# Substitutions in a minibinder against a DUF1801 protein

The target is a DUF1801 domain-containing protein from Chloroflexota.

Target sequence: MSEAIKDFIESINQDWQAKVCRQLDQTIREAIPDVEARIQYKKPHYLKNGKYAAVYGTAKGWVSFTIFNATSLQPPSDRFEASENGDRITLKILENQDVDYAQLGQMLKEAAATIG

Starting binder, 76 residues: LDALYKPWVSDQVILQLPPNMSEERYERVLERAEREGLRRYLAYARAQGGGLSEDERRAALERIAARVVLRVIAAD

The predicted pose of the binder on its target:
């Protein structure tokens, strides 16, 4: 975990959101080896070869998780919202919702496979 | 209102903006979308004559935020 991401997660006031963000960080790093992480737009951004692969952030009532380069992905449920041109999908994670991190990891691997 | 609305706008901006967007353009789009979205929500709420439940207010804010962000990006 990069120092900037560690500082972001440590600043999170709600424990359930910090736990989700730690799981998301681990899932992204395992799915995309050598991914670079930075804080941009006040949110953790993860890049493969200088191109965005994932981002997450917190709101009072949820954690948002966005997968980039997602044109070929099929959203697994209506919990995901796609961008207008279909190149991104976002999952809004609420407190006490189950999150299938293995599924997210597979989606990240598939999307990032075409980042050159 | 602002505590719930602004994160919804921010989520929509991240979902729709090009990934190479400058921080300056991000802040401009965010500010305009927040202002326009609130204005549209208040007009909608007045048209409903009051009596919106918390769930109905939340759904309206989410819908309006999604539509306004796309419009602001297209105009920027």

The target's site combines strands, bearing K43, S64, R88 and K92, with loops, bearing Y41, W62 and E81 to E84. The binder meets it mainly through its first helix and the following loop.

All structures and binding outcomes here are computed, not measured. Each round alters the template, meaning the best design so far.

## Round 1: L to E at position 15

Which way does predicted binding move with this substitution?

Result: Downward. Leucine, on helix 1, rests against target E81, A82, S83, R88 and I89. The variant cannot be placed reliably, but an acid near E81 is plausibly repelled. The template stands.

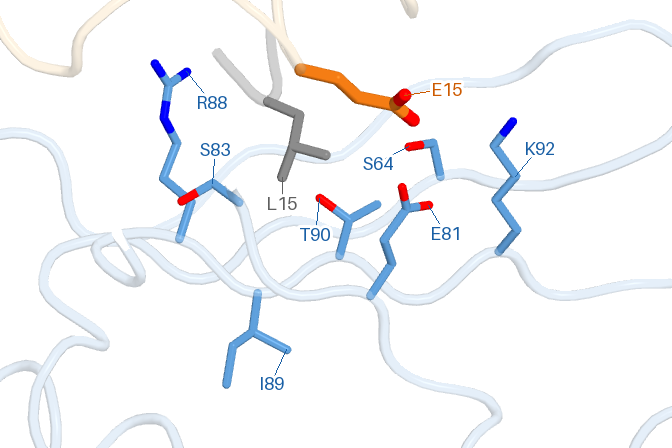
L to E at position 15, with the old side chain gray, the new one orange and target residues, including E81, S83 and R88, blue. The close-ups each come from a single predicted structure, whose polar contacts are dashed; only those that persist from model to model count as bonds in the text.

## Round 2: I to R at position 14

Is predicted binding preserved in this variant?

Result: No, it is reduced. Isoleucine, on helix 1, lies against target K43, and its backbone hydrogen-bonds to target R88. Arginine yields no dependable pose, perhaps because it brings positive charge to an already positive patch. Isoleucine stays.

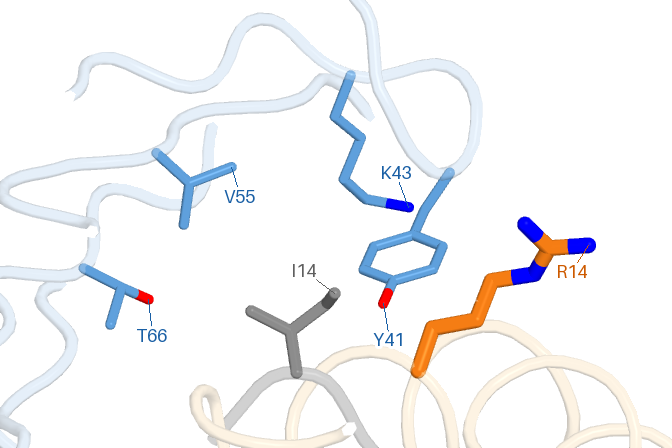
I to R at position 14, overlaid on the template's pose, with target Y41, K43 and V55.

## Round 3: W to Y at position 8

Should we expect tyrosine to boost binding?

Result: Yes, a boost is predicted. Either ring on helix 1 leans on target W62. Elsewhere, binder M21 settles against target Y41, while binder S10 loses its hydrogen bond to target K43. The smaller ring may fit more easily, though the contacts do not establish why. This variant becomes the template.

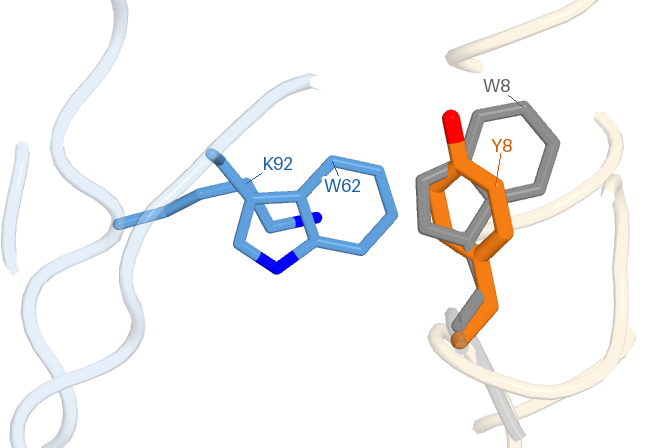
W to Y at position 8, with target W62 and K92.

## Round 4: I to D at position 14 and L to E at position 15

Is this pair neutral for binding?

Result: No, it is predicted to be highly detrimental. Acids replace the nonpolar side chains covering target K43 and the patch around S83, and the binder's placement becomes uncertain. Burying charge is probably costly, but the aspartate's share is unknown. Neither substitution is kept.

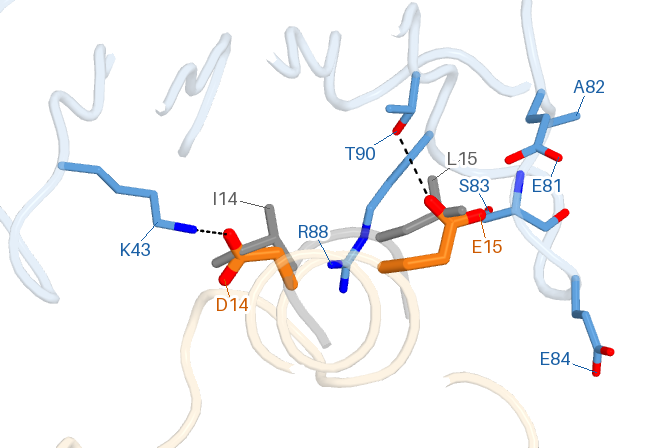
I to D at position 14 and L to E at position 15, with target K43, E81 and R88.

## Round 5: P to D at position 7 and Q to N at position 16

Up, down or flat: predicted binding after these substitutions?

Result: Sharply up. On helix 1, aspartate keeps proline's contacts with target A59 and W62 and adds a hydrogen bond to the target's K60 backbone. Asparagine, like glutamine, touches target S83 and bonds to the E84 backbone. Binder L4 now meets target W62, binder I14 reaches target Y41, and binder S10 regains its bond. Aspartate's added bond may matter, but neither substitution is tested alone. Both enter the template.

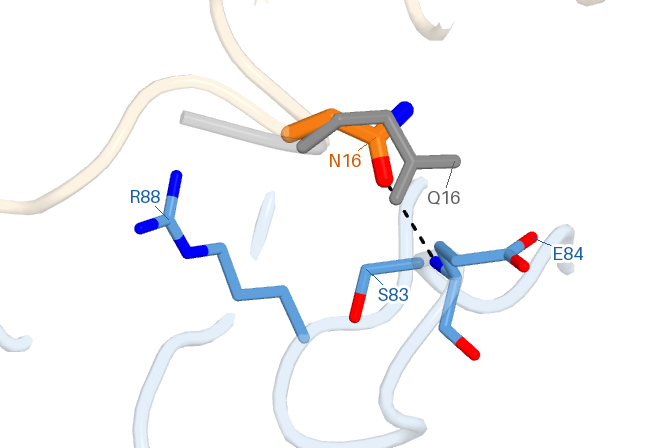
Q to N at position 16, with target S83, E84 and R88.

## Round 6: N to D at position 16

In which direction does modelled binding move?

Result: Downward. Asparagine donates a hydrogen bond to the target's E84 backbone, whereas aspartate only grazes that loop. Binder Q12 also loses its bond to target E81. A charged side chain with no donor probably suits this acidic loop poorly. Asparagine stays.

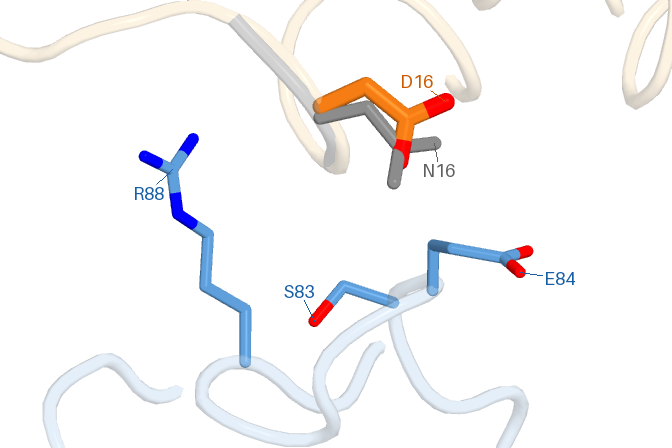
N to D at position 16, with target S83, E84 and R88.

## Round 7: A to D at position 3

Does this variant preserve predicted binding?

Result: Yes, essentially. Neither residue, early in helix 1, makes lasting contact with the target, which likely explains the tolerance. The template keeps alanine.

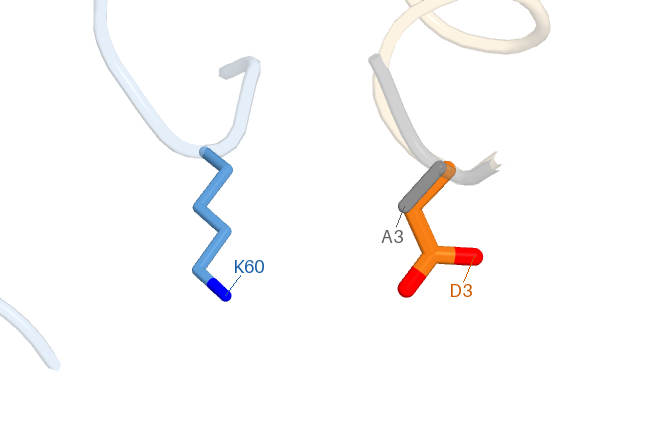
A to D at position 3, with target K60.

## Round 8: L to H at position 15 and R to Q at position 57

Should we expect a boost from this pair?

Result: No, a decline is predicted. Histidine hydrogen-bonds to target T90 and the A82 and S83 backbones, but gives up leucine's contacts with target R88 and I89. Binder Q12 loses its bond too. Position 57, on helix 3, has no steady contact either way, so histidine is the likelier cause, though it is not isolated. The template stands.

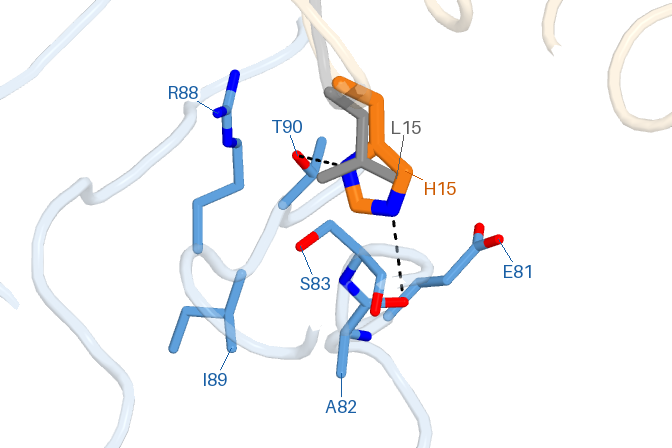
L to H at position 15, with target A82, S83 and T90.

## Round 9: L to E at position 15

Is this substitution neutral on the current template?

Result: No, modelled binding falls steeply. The backbone bond to target R88 survives, but leucine's packing disappears and glutamate sits near target E81, suggesting repulsion. Binder Q12, N16 and L70 also lose contacts with that acidic loop. Leucine stays.

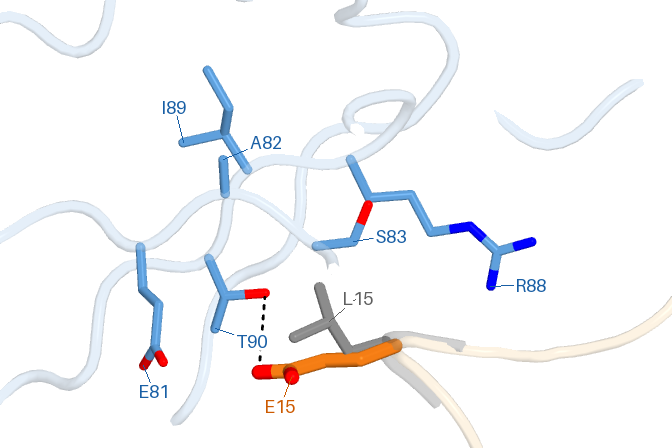
L to E at position 15, with target E81, S83 and R88.

## Round 10: L to M at position 15

Is predicted binding up, down or flat with methionine?

Result: Flat. Methionine no longer packs against target R88 and I89, but still covers E81, A82, S83 and T90 and keeps the backbone bond to R88. A nonpolar side chain of similar size apparently suffices. The template keeps leucine.

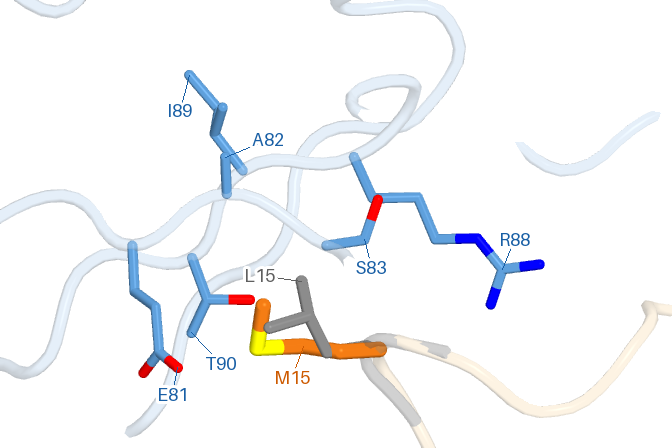
L to M at position 15, with target E81, A82, S83 and T90.

## Round 11: D to T at position 11

Which way does threonine move computed binding?

Result: Downward. Aspartate, on helix 1, hydrogen-bonds to target W62 and S64 and rests against W62. Threonine retains only the bond to W62, probably because a hydroxyl cannot bridge partners as a carboxylate does. Aspartate stays.

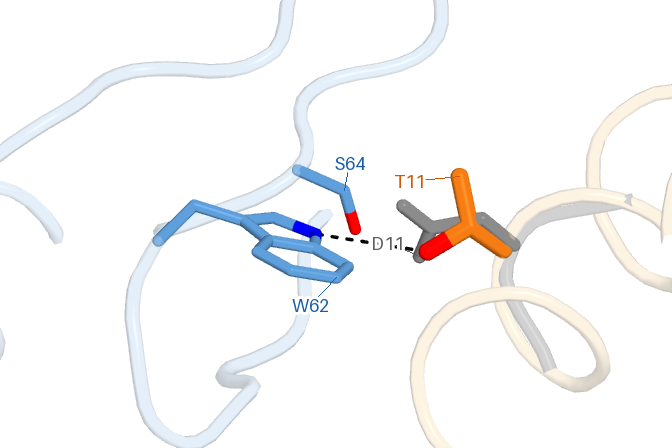
D to T at position 11, with target W62 and S64.

## Round 12: D to V at position 7

Is predicted binding preserved with valine?

Result: No, it is greatly reduced. Valine still touches target A59 and W62, but its side chain cannot hydrogen-bond to the K60 backbone. Binder L15 also loses its backbone bond to target R88. Proline lacked the K60 bond too, suggesting that this position rewards polar contact. The template stands.

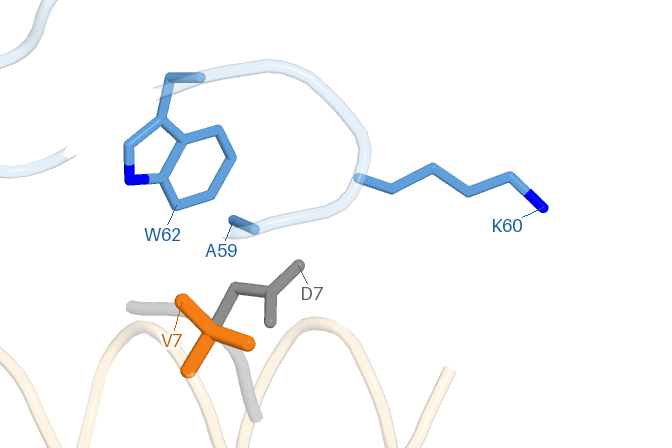
D to V at position 7, with target A59, K60 and W62.

## Round 13: L to I at position 17

Should we expect isoleucine to strengthen binding?

Result: No, expect little change. This loop residue loses its packing against target Y41 but keeps its backbone bond to target R88, so the main chain may matter more here. Leucine stays.

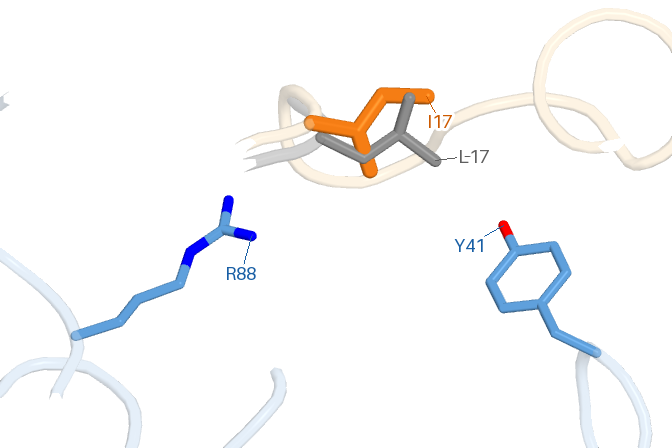
L to I at position 17, with target Y41 and R88.

## Round 14: M to A at position 21

Is alanine a neutral change for binding?

Result: No, it is predicted to be beneficial. This loop position keeps its backbone bond to target Y41. Binder P19 now rests on target Y52 and binder Y26 hydrogen-bonds to target K43, while binder I14 leaves target Y41. A smaller side chain may let the loop settle better. This variant becomes the template.

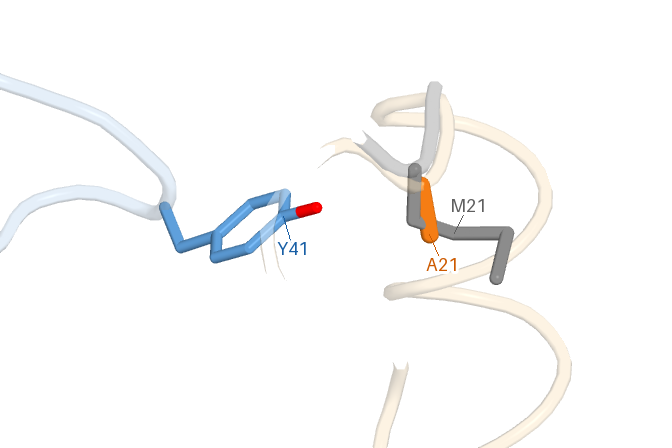
M to A at position 21, with target Y41.

## Round 15: L to V at position 15

Up, down or flat: modelled binding with valine?

Result: Down. Of leucine's broad packing, only contact with target S83 remains, although the backbone bond to R88 holds. Binder D11 loses a salt bridge to target K92, and binder Q12 its bond to target E81. Valine is nonpolar but seems too short. Leucine stays.

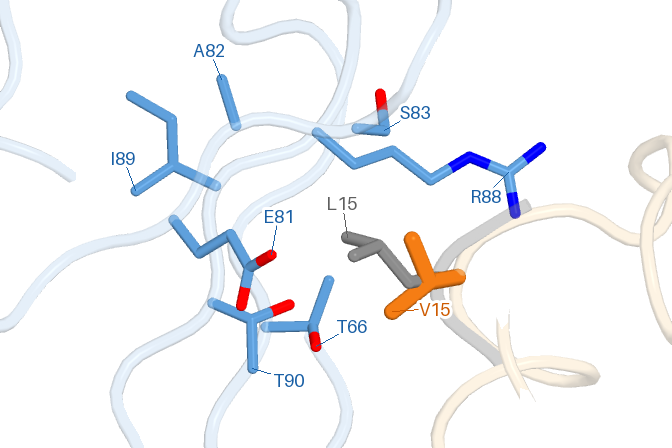
L to V at position 15, with target E81, S83, R88 and T90.

## Round 16: Q to L at position 12

Where does predicted binding go with leucine here?

Result: Downward. Glutamine, on helix 1, hydrogen-bonds to target E81, which leucine merely brushes. Leaving that carboxylate without its polar partner is the likely cost. The template stands.

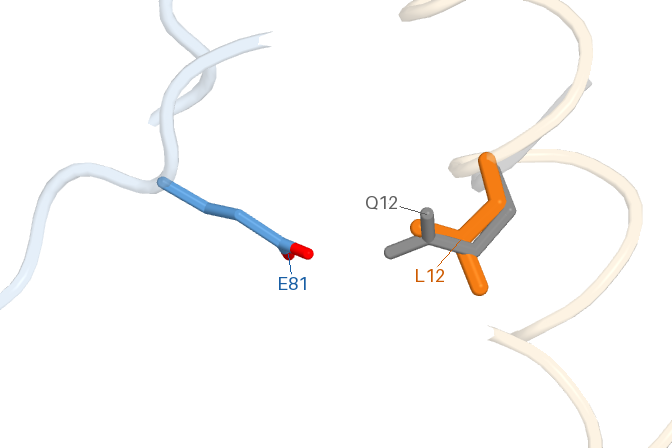
Q to L at position 12, with target E81.

## Round 17: R to H at position 58

Is computed binding preserved with histidine?

Result: Yes, essentially. Neither side chain engages the target steadily from this spot on helix 3. Binder Y26 loses its bond to target K43, apparently at little cost. Arginine stays.

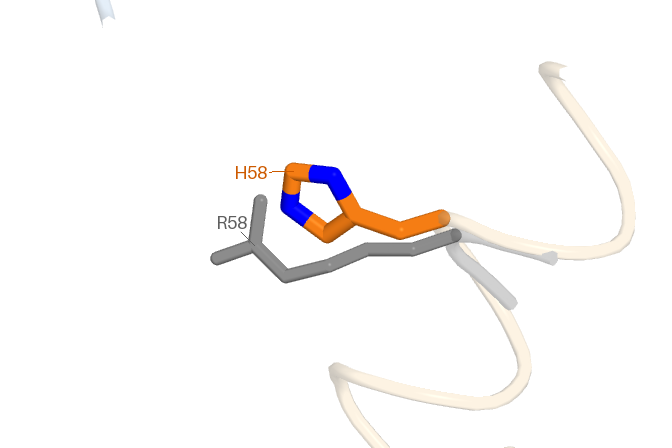
R to H at position 58, with no target residue near enough to draw.

## Round 18: P to I at position 18 and A to L at position 21

Should we expect these loop substitutions to boost binding?

Result: No, expect a large decline. Proline skims target Y41 and R88, isoleucine only R88, and position 21 keeps its backbone bond to Y41. Elsewhere, binder D11, L15 and Y26 lose polar links to target K92, R88 and K43, respectively. Lost rigidity or added bulk may disturb the loop, but the effects cannot be separated. Neither substitution is kept.

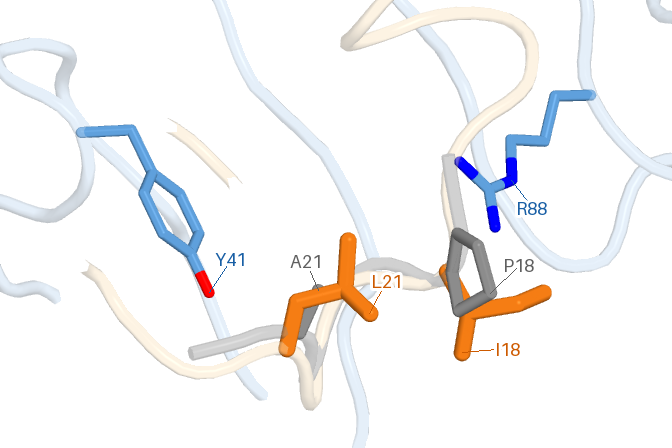
P to I at position 18 and A to L at position 21, with target Y41 and R88.

## The overall best design

The round 14 template ranks highest, with a confidently modelled interface and far better predicted binding than the start. It carries P to D at position 7, W to Y at position 8, Q to N at position 16 and M to A at position 21.

Final sequence: LDALYKDYVSDQVILNLPPNASEERYERVLERAEREGLRRYLAYARAQGGGLSEDERRAALERIAARVVLRVIAAD

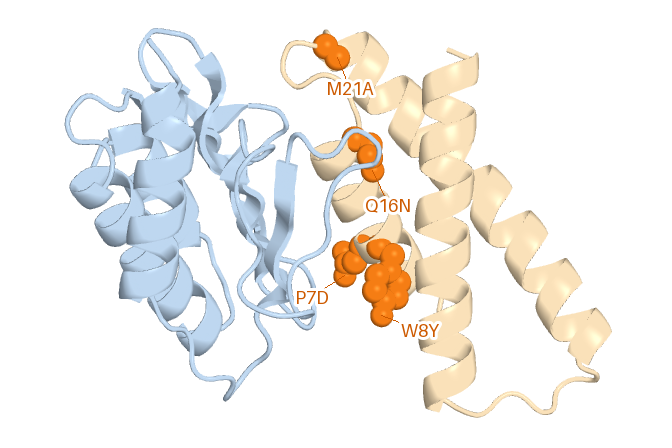
The final complex, with the target pale blue, the binder pale orange and side chains that differ from the start as orange spheres.

## What this target wants

The predictions favor a first helix that pairs nonpolar packing with well-placed polar groups. Binder position 14 does better with isoleucine than arginine beside target K43. Position 15 prefers leucine or methionine, with enough nonpolar reach to cover target E81 to S83 and T90.

Around target W62, they favor aspartate at binder positions 7 and 11 and tyrosine at 8. Facing the target's acidic loop, they favor neutral hydrogen-bond donors: glutamine at 12 and asparagine at 16. The binder's loop works largely through its backbone, and fares best with alanine at 21 and proline retained at 18. Positions 3, 17 and 58 tolerate the substitutions tried.

The predictions argue against charge at 14 or 15, a short side chain at 15, an acid at 16, and removing hydrogen bonds at 7, 11 or 12.